Editing a minibinder against a fish cystatin domain

The surface this binder covers is made of strands and loops, with hydrophobic side chains lying close to positively charged ones. It belongs to a cystatin domain-containing protein from Percomorphaceae, and the sequence used may be just one domain of that protein.

Target sequence: MLPLLLLATLGLGPAASSHHGRPMPGSPYDISKNSAAVQQAVLGAAHSFNSQSNDAFLFKPSAVLRAQQQVVRGIRYIVDFQISRTVCPKRNRTSDLDRCHLQPPGRLAQTFRCHLELWLIPWKPGRETLELQCRSHQQGPVLIQNHV

Starting binder, 76 residues: MKEKLYKFFDELFAEIDNLTEEDIKDIMLEETKDFNEKELKLFGEVTEEMWEKLNQEQKLKFFHGFMMFMKEREAQ

Folding the sequences together gives this model.
């Protein structure tokens, strides 16, 4: 009974395929997980996560699981990735997460699975949107929503 | 001014397959060299309108060129 209420609140429709008869797709398609655009997107999301976090340590992207892009008004990136706690204290004011090593296995190690939707329209500054939802796999689905 | 920008984009898009992302950046920097804030805002508005004329591959190339253009202007 409770799962139906959660599905209704998300407002997700069934099939989203609407490009019947079109020669050029407007649908999302897979792109390289290692592309510069994807790497910059997940890094930006990590900064957003850290700015909203009350954790003692900074988190950084630890794996990209899937990456898609969609040509719309601008580009929409859709990325599933993992973010993991580092050894860098949040108070140290470092912006270079690449130099922050991950926590070793143990009680301080933590990883979230995140879904990012980033819509960039460079000719319209201030109209860009970032939606980030992160969940801990340790406790089942716990939604952590960050807004930019 | 708006008619001048439509012509600029028409000419740019006619050659876009032969241009690099860096070429697009440089062309846009030169066109907007003396633009004030109002002219830059109009430039962005016309861009949004004209973007729809491009096919998918051209949109990707133009998008990355525009990102480079914006980065260069912010550095100045």
């Amino acid at each position: 009974m409770l799962p139906l209420l959660l599905l209704a609140t998300l407002g997700l429709g069934p099939a989203a395929s609407s490009h019947h008869g079109r020669p050029m797709p407007g649908s999302p398609y897979d792109i390289s997980k290692n592309s510069a655009a994807v790497q910059q997107a997940v890094l930006g999301a990590a900064h957003s996560f850290n700015s909203q976090s009350n954790d003692a340590f900074l988190f950084k992207p630890s794996a990209v699981l899937r990456a898609q892009q969609q040509v719309v008004r601008g580009i929409r990136y859709i990325v599933d990735f993992q973010i993991s706690r580092t050894v860098c204290p949040k108070r140290n004011r470092t912006s270079d997460l690449d130099r922050c090593h991950l926590q070793p296995p143990g009680r301080l190690a933590q990883t979230f699975r995140c879904h990012l939707e980033l819509w960039l329209i460079p000719w319209k500054p201030g109209r860009e949107t970032l939606e980030l939802q992160c969940r801990s796999h340790q406790q089942g689905p716990v939604l952590i929503q960050n807004h930019v | 001014m708006k008619e001048k920008l439509y012509k600029f984009f028409d000419e740019l898009f006619a050659e876009i397959d032969n241009l690099t992302e860096e070429d697009i950046k440089d062309i846009m920097l030169e066109e907007t060299k003396d633009f004030n804030e109002k002219e830059l805002k109009l430039f962005g508005e016309v861009t949004e309108e004209m973007w729809e004329k491009l096919n998918q591959e051209q949109k990707l190339k133009f998008f990355h060129g525009f990102m480079m253009f914006m980065k260069e202007r912010e550095a100045q």

The binder's third and fourth helices meet the target around V71 to I75 and L120 to K124. Each step edits the baseline, meaning the best design so far, and is compared with it. All structures and outcomes here come from prediction, and none from a binding experiment.

What happens with F63→I and F66→L together? In the binder's fourth helix, F63 rests against target G74, I75, L120 and P122, and F66 against P122 and W123.

Result: The modelled interface deteriorates sharply, and the binder has no reliable placement. Losing both aromatic rings probably leaves this hydrophobic patch poorly covered, though the edits cannot be judged separately here. Neither is kept.

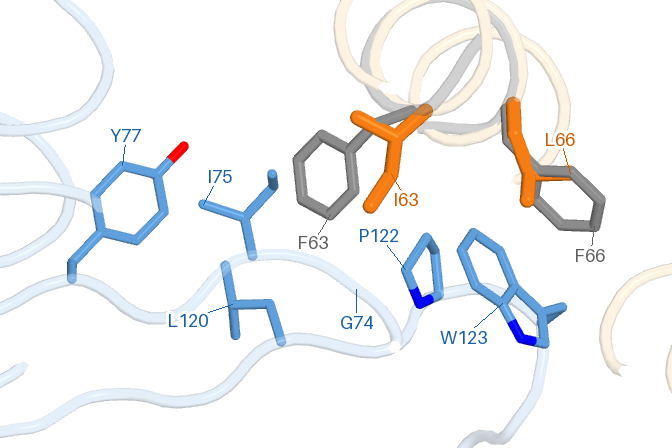
F63→I and F66→L overlaid on the earlier pose near target I75, P122 and W123, with old side chains gray, new ones orange and target residues blue. Dashes in these pictures mark polar contacts in a single prediction; the text goes by what most predictions agree on, which may be fewer bonds.

What does F66→L do alone? The original ring lies against the target's P122 and W123.

Result: Predicted affinity falls, and the placement is again uncertain. Leucine may offer too little flat surface to the proline and tryptophan rings. The drop is smaller than with the pair, suggesting that F63→I adds a cost. F66 stays.

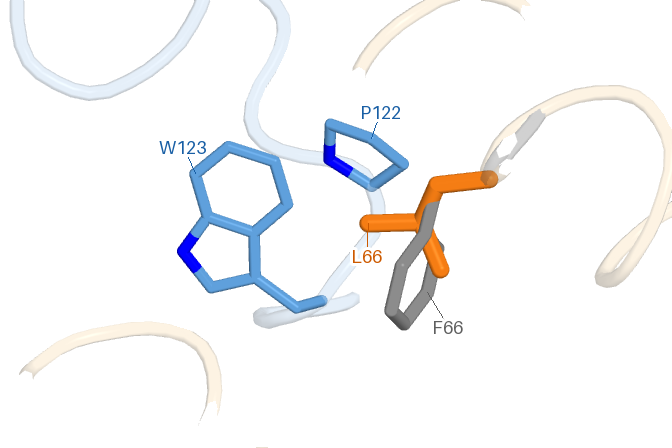
F66→L overlaid on the earlier pose beside target P122 and W123.

How do E48→Q and E52→W fare? Both glutamates sit in the binder's third helix and form salt bridges with target R73. E48 also pairs with K124 and touches W123.

Result: The pair is predicted to impair binding severely, leaving no dependable pose. Removing negative charge beside a positive patch is a plausible cause, as is tryptophan's bulk. Both edits are dropped.

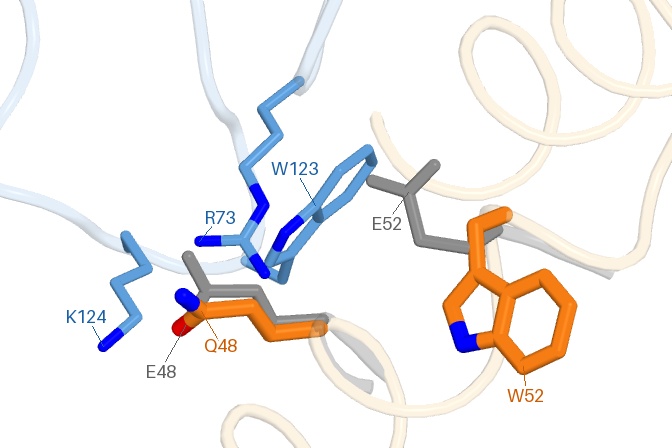
E48→Q and E52→W overlaid on the earlier pose near target R73, W123 and K124.

What about F63→H? Histidine keeps a flat ring where the binder meets target G74, I75, L120 and P122.

Result: Predicted affinity falls steeply, and the model cannot settle on a pose. Histidine is smaller and more polar, which probably suits these hydrophobic neighbours poorly. The baseline stands.

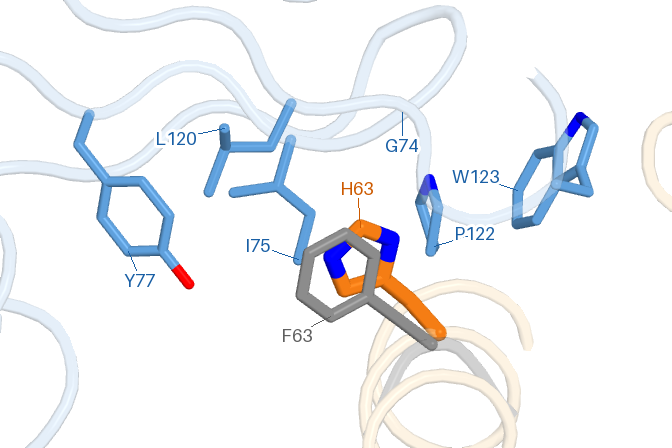
F63→H among target G74, I75, L120 and P122.

How does F63→W compare? It offers the same target patch, from G74 and I75 across to L120 and P122, a larger ring system.

Result: The modelled interface deteriorates badly, with no trustworthy arrangement of the chains. Tryptophan may be too bulky, and being aromatic is evidently not enough. The edit is discarded.

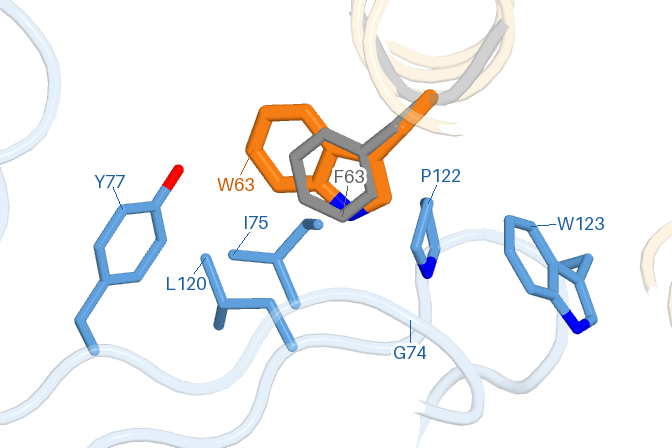
F63→W overlaid on the earlier pose near target G74, I75, L120 and P122.

And F63→L? This replaces the ring facing target I75, L120 and their neighbours with a branched hydrocarbon.

Result: Leucine is predicted to impair binding greatly, and the pose becomes unreliable. Together with histidine and tryptophan, it suggests that the site selects for shape as well as hydrophobicity. F63 remains.

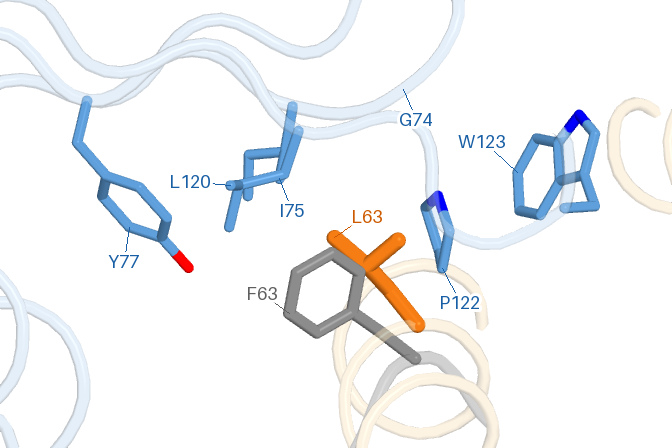
F63→L among target G74, I75, L120 and P122.

What does L60→I change? L60, in the binder's fourth helix, leans on V71 in a target strand.

Result: The modelled interface improves. I60 still touches V71, but the binder shifts and F63 gains contact with target Y77. Isoleucine branches closer to the backbone, which may seat the helix more snugly against the strand. I60 joins the baseline.

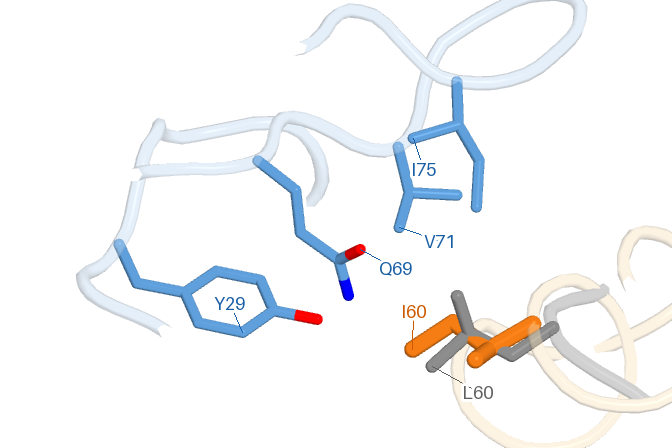
L60→I beside target V71, with Y29, Q69 and I75 also drawn.

What follows from W51→L? This third-helix tryptophan hydrogen-bonds to the backbone of target V72 and lies against G74 and W123.

Result: Predicted affinity falls a long way, and no convincing pose emerges. Leucine's side chain cannot donate a hydrogen bond and covers less surface, and either loss could matter. W51 is retained.

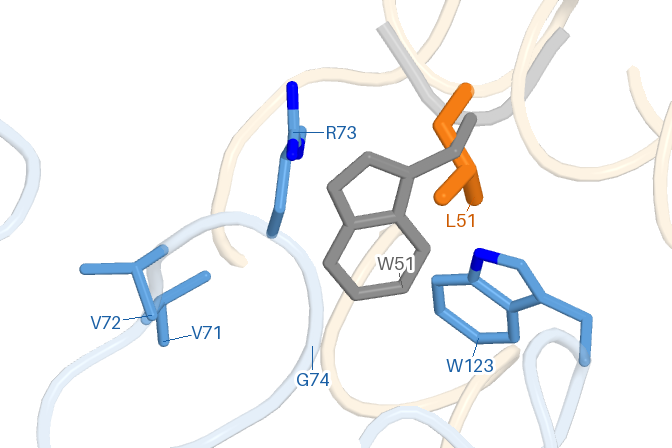
W51→L overlaid on the earlier pose near target V72, G74 and W123.

How does F66→W fare? It enlarges the binder ring that meets target P122 and W123.

Result: The edit is predicted to impair binding. W66 touches the same residues, so the contacts do not explain the loss. With leucine also worse, phenylalanine may simply be the better fit, and it stays.

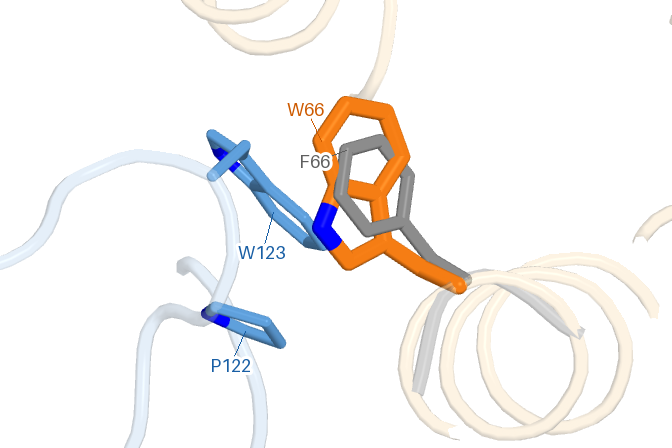
F66→W beside target P122 and W123, with the old binder overlaid on the new pose.

What happens with E48→L? The binder's glutamate forms salt bridges with target R73 and K124 while lying along W123 and K124.

Result: The modelled interface deteriorates markedly, and the binder's position is left in doubt. Leucine could in principle rest on a tryptophan but cannot pair with positive charges, which is the likely problem. It is not adopted.

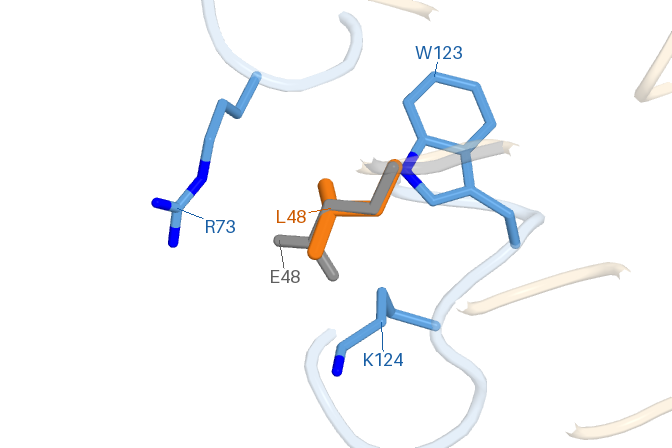
E48→L overlaid on the earlier pose near target R73, W123 and K124.

What about E48→D? Aspartate presents the same charge to target R73 and K124, next to W123, on a side chain one carbon shorter.

Result: Predicted affinity rises. D48 keeps the salt bridges, adds a hydrogen bond to W123 and lies closely against R73. The pose shifts, bringing binder W51 against target V72, while F63 loses Y77. The shorter acid probably lets the helix nestle closer to these loops. D48 is carried forward.

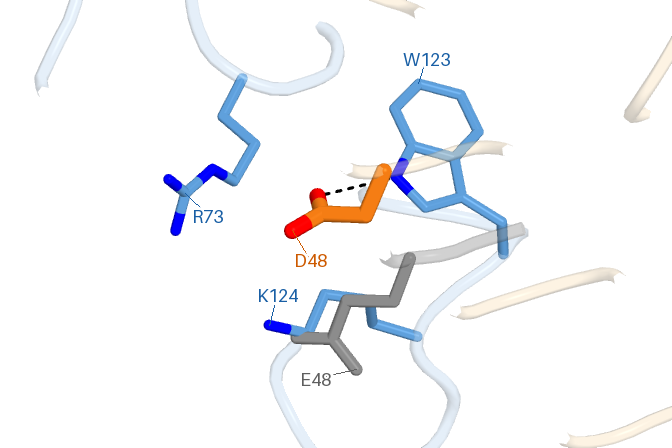
E48→D with target R73, W123 and K124.

How do F63→L and E74→M work together? F63 covers target G74, I75, L120 and P122, while the binder's E74, late in the fourth helix, has no consistent partner on the target.

Result: The combination is predicted to impair binding heavily and gives no credible pose. F63→L alone behaved similarly, so it could account for this, and the methionine's own effect is unknown. The baseline keeps neither.

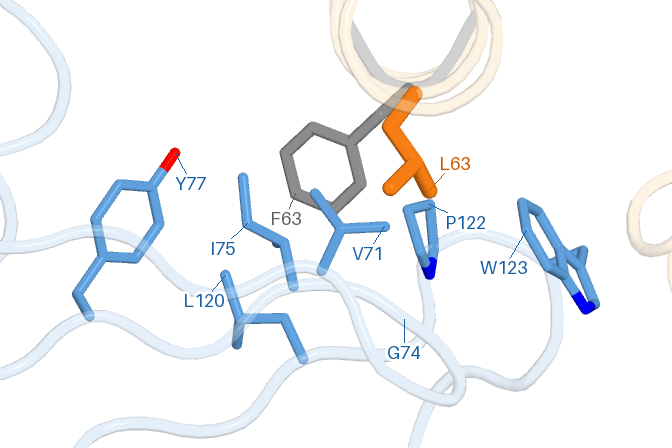
F63→L near target G74, I75, L120 and P122.

What if Q56→W accompanies F63→L? Binder Q56 touches target V71, and F63 occupies its patch beside I75 and L120.

Result: Predicted affinity falls drastically, with the binder's placement unresolved. Any extra hydrophobic surface offered to V71 does not appear to make up for the missing phenylalanine, though Q56→W is not tested alone. Both are set aside.

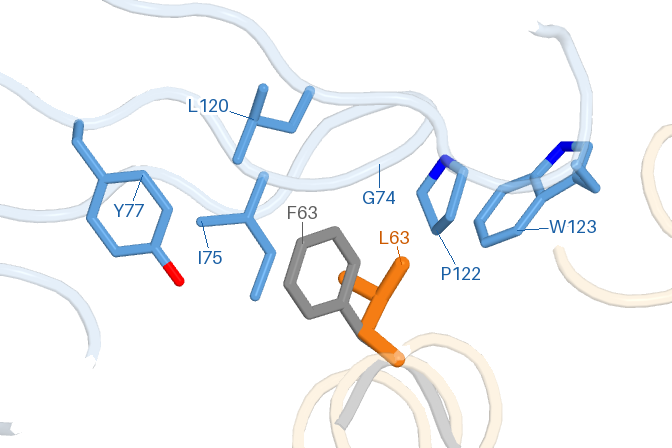
F63→L overlaid on the earlier pose near target G74, I75, L120 and P122.

What does E52→Q do? In the current baseline, this third-helix glutamate only grazes target P23.

Result: The modelled interface deteriorates substantially. Q52 makes no lasting contact, and the binder moves, so D48 no longer nestles against target R73 and W51 loses its side-on contact with V72. So faint an original contact explains little, but E52's charge may help at a distance, near the positive patch. E52 stays.

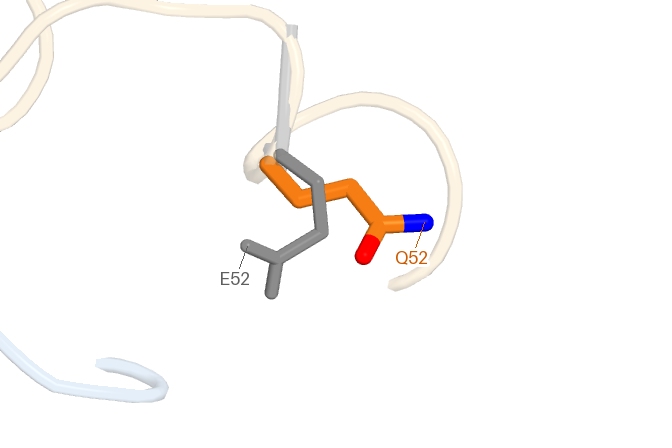
E52→Q with the old binder overlaid on the new pose and no target residue close enough to draw.

How do L40→F and M67→R fare? L40, in the binder's third helix, does not regularly reach the target, while M67, in the fourth, rests on target P122.

Result: Together they are predicted to improve binding. The pose shifts, F40 remains out of steady contact, and R67 still meets P122. Arginine's hydrocarbon stem may stand in for methionine, and F40 might alter the binder's own packing, but the contacts do not explain the gain or assign it to either edit. Both enter the baseline.

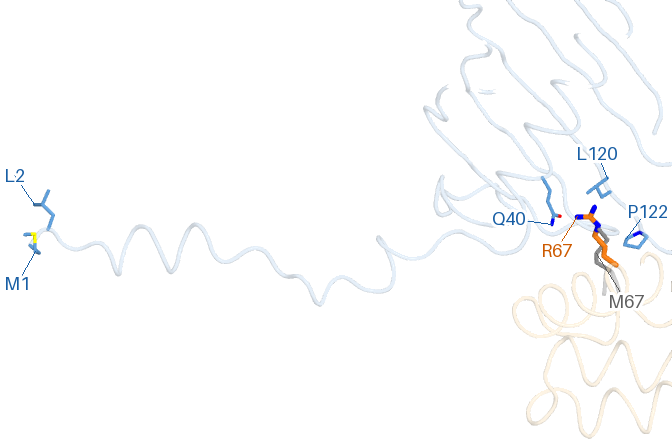
M67→R beside target P122, with Q40 and L120 among the other residues drawn.

What does F63→I do by itself on this baseline? The ring still lies against target G74, I75, L120 and P122.

Result: Predicted affinity falls sharply, and the pose cannot be trusted. Like leucine, isoleucine probably cannot reproduce the ring's broad, flat face. The edit is rejected.

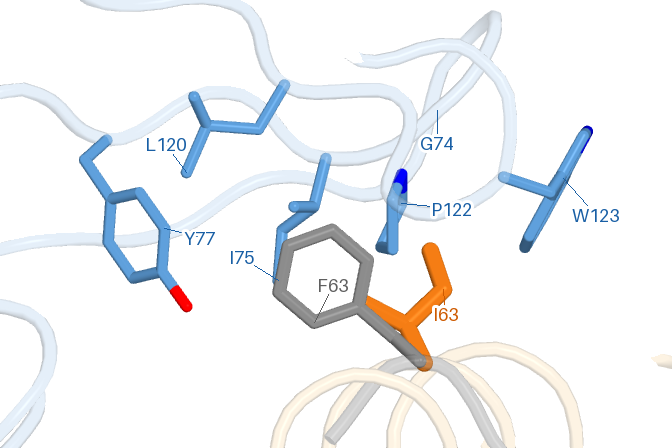
F63→I among target G74, I75, L120 and P122.

What about D48→V? The binder's aspartate pairs with target R73 and K124 and hydrogen-bonds to W123.

Result: The modelled interface deteriorates severely, with no well-defined placement. Valine is similarly compact but can form neither kind of bond, suggesting that shortness helps only alongside the acid group. D48 is kept.

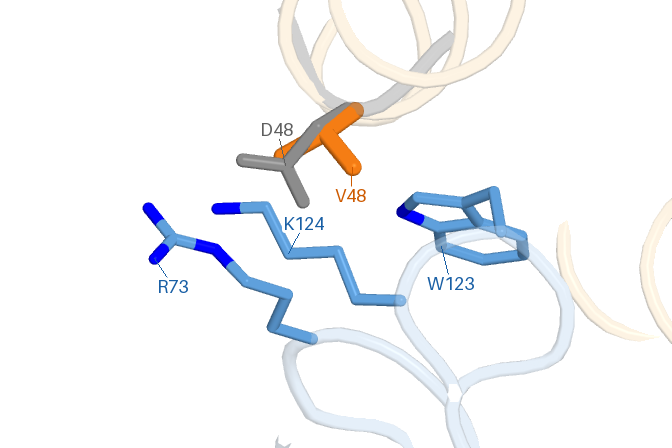
D48→V overlaid on the earlier pose near target R73, W123 and K124.

How does F63→L behave now that the binder carries F40 and R67? F63's target partners remain G74, I75, L120 and P122.

Result: Once more it is predicted to impair binding greatly, and the pose is doubtful. The preference for phenylalanine seems to be local, since it survives the edits elsewhere. The baseline is unchanged.

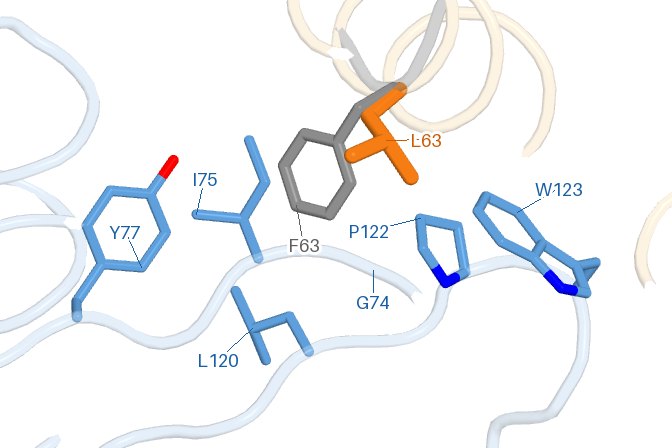
F63→L overlaid on the earlier pose beside target G74, I75, L120 and P122.

And F63→D? This puts a small acid in place of the ring that covers target G74, I75, L120 and P122.

Result: Predicted affinity falls steeply, and the model finds no secure placement. Aspartate has positive partners at binder position 48, but here it would probably be buried without one. F63 stays.

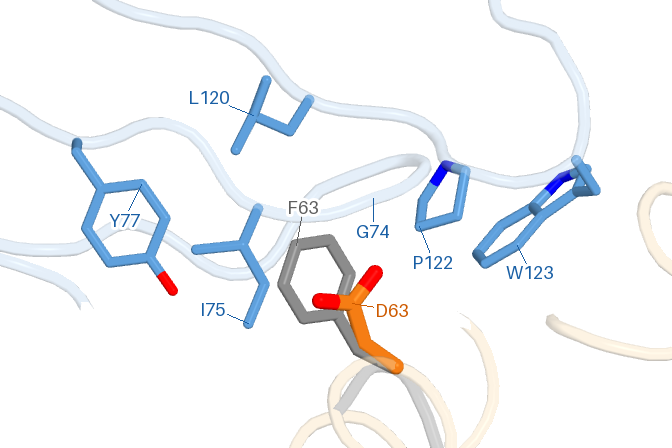
F63→D overlaid on the earlier pose near target G74, I75, L120 and P122.

The best design overall carries L40→F, E48→D, L60→I and M67→R. Its modelled interface is greatly improved over the start and is predicted with confidence. It also includes a hydrogen bond from the binder's unedited K71 to target Q40.

Final binder: MKEKLYKFFDELFAEIDNLTEEDIKDIMLEETKDFNEKEFKLFGEVTDEMWEKLNQEQKIKFFHGFRMFMKEREAQ

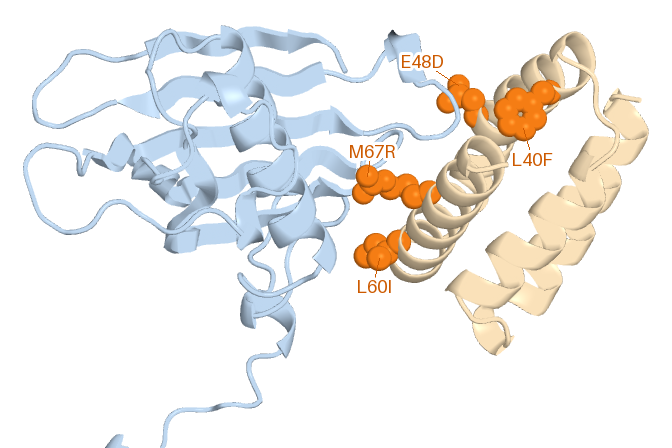
The final complex, with the target pale blue, the binder pale orange and side chains that differ from the start as orange spheres.

So what does this target want from a binder? The predictions favor closely fitted aromatic rings beside a compact acid. Binder position 63 needs phenylalanine against target G74, I75, L120 and P122. Position 66 also prefers phenylalanine, against P122 and W123, and position 51 favors tryptophan, which both covers the surface and bonds to the V72 backbone. At position 48, aspartate does best, engaging target R73, W123 and K124.

Around that core, the models favor isoleucine at binder position 60 against target V71, and glutamate at 52 despite its scant contact. F40 and R67 are supported only as a pair. The predictions argue against removing the negative charge at 48 or 52, shrinking W51 to leucine, or exchanging either interface phenylalanine at 63 and 66 for a branched side chain or a bulkier ring. At position 63, polar and charged side chains are also best avoided.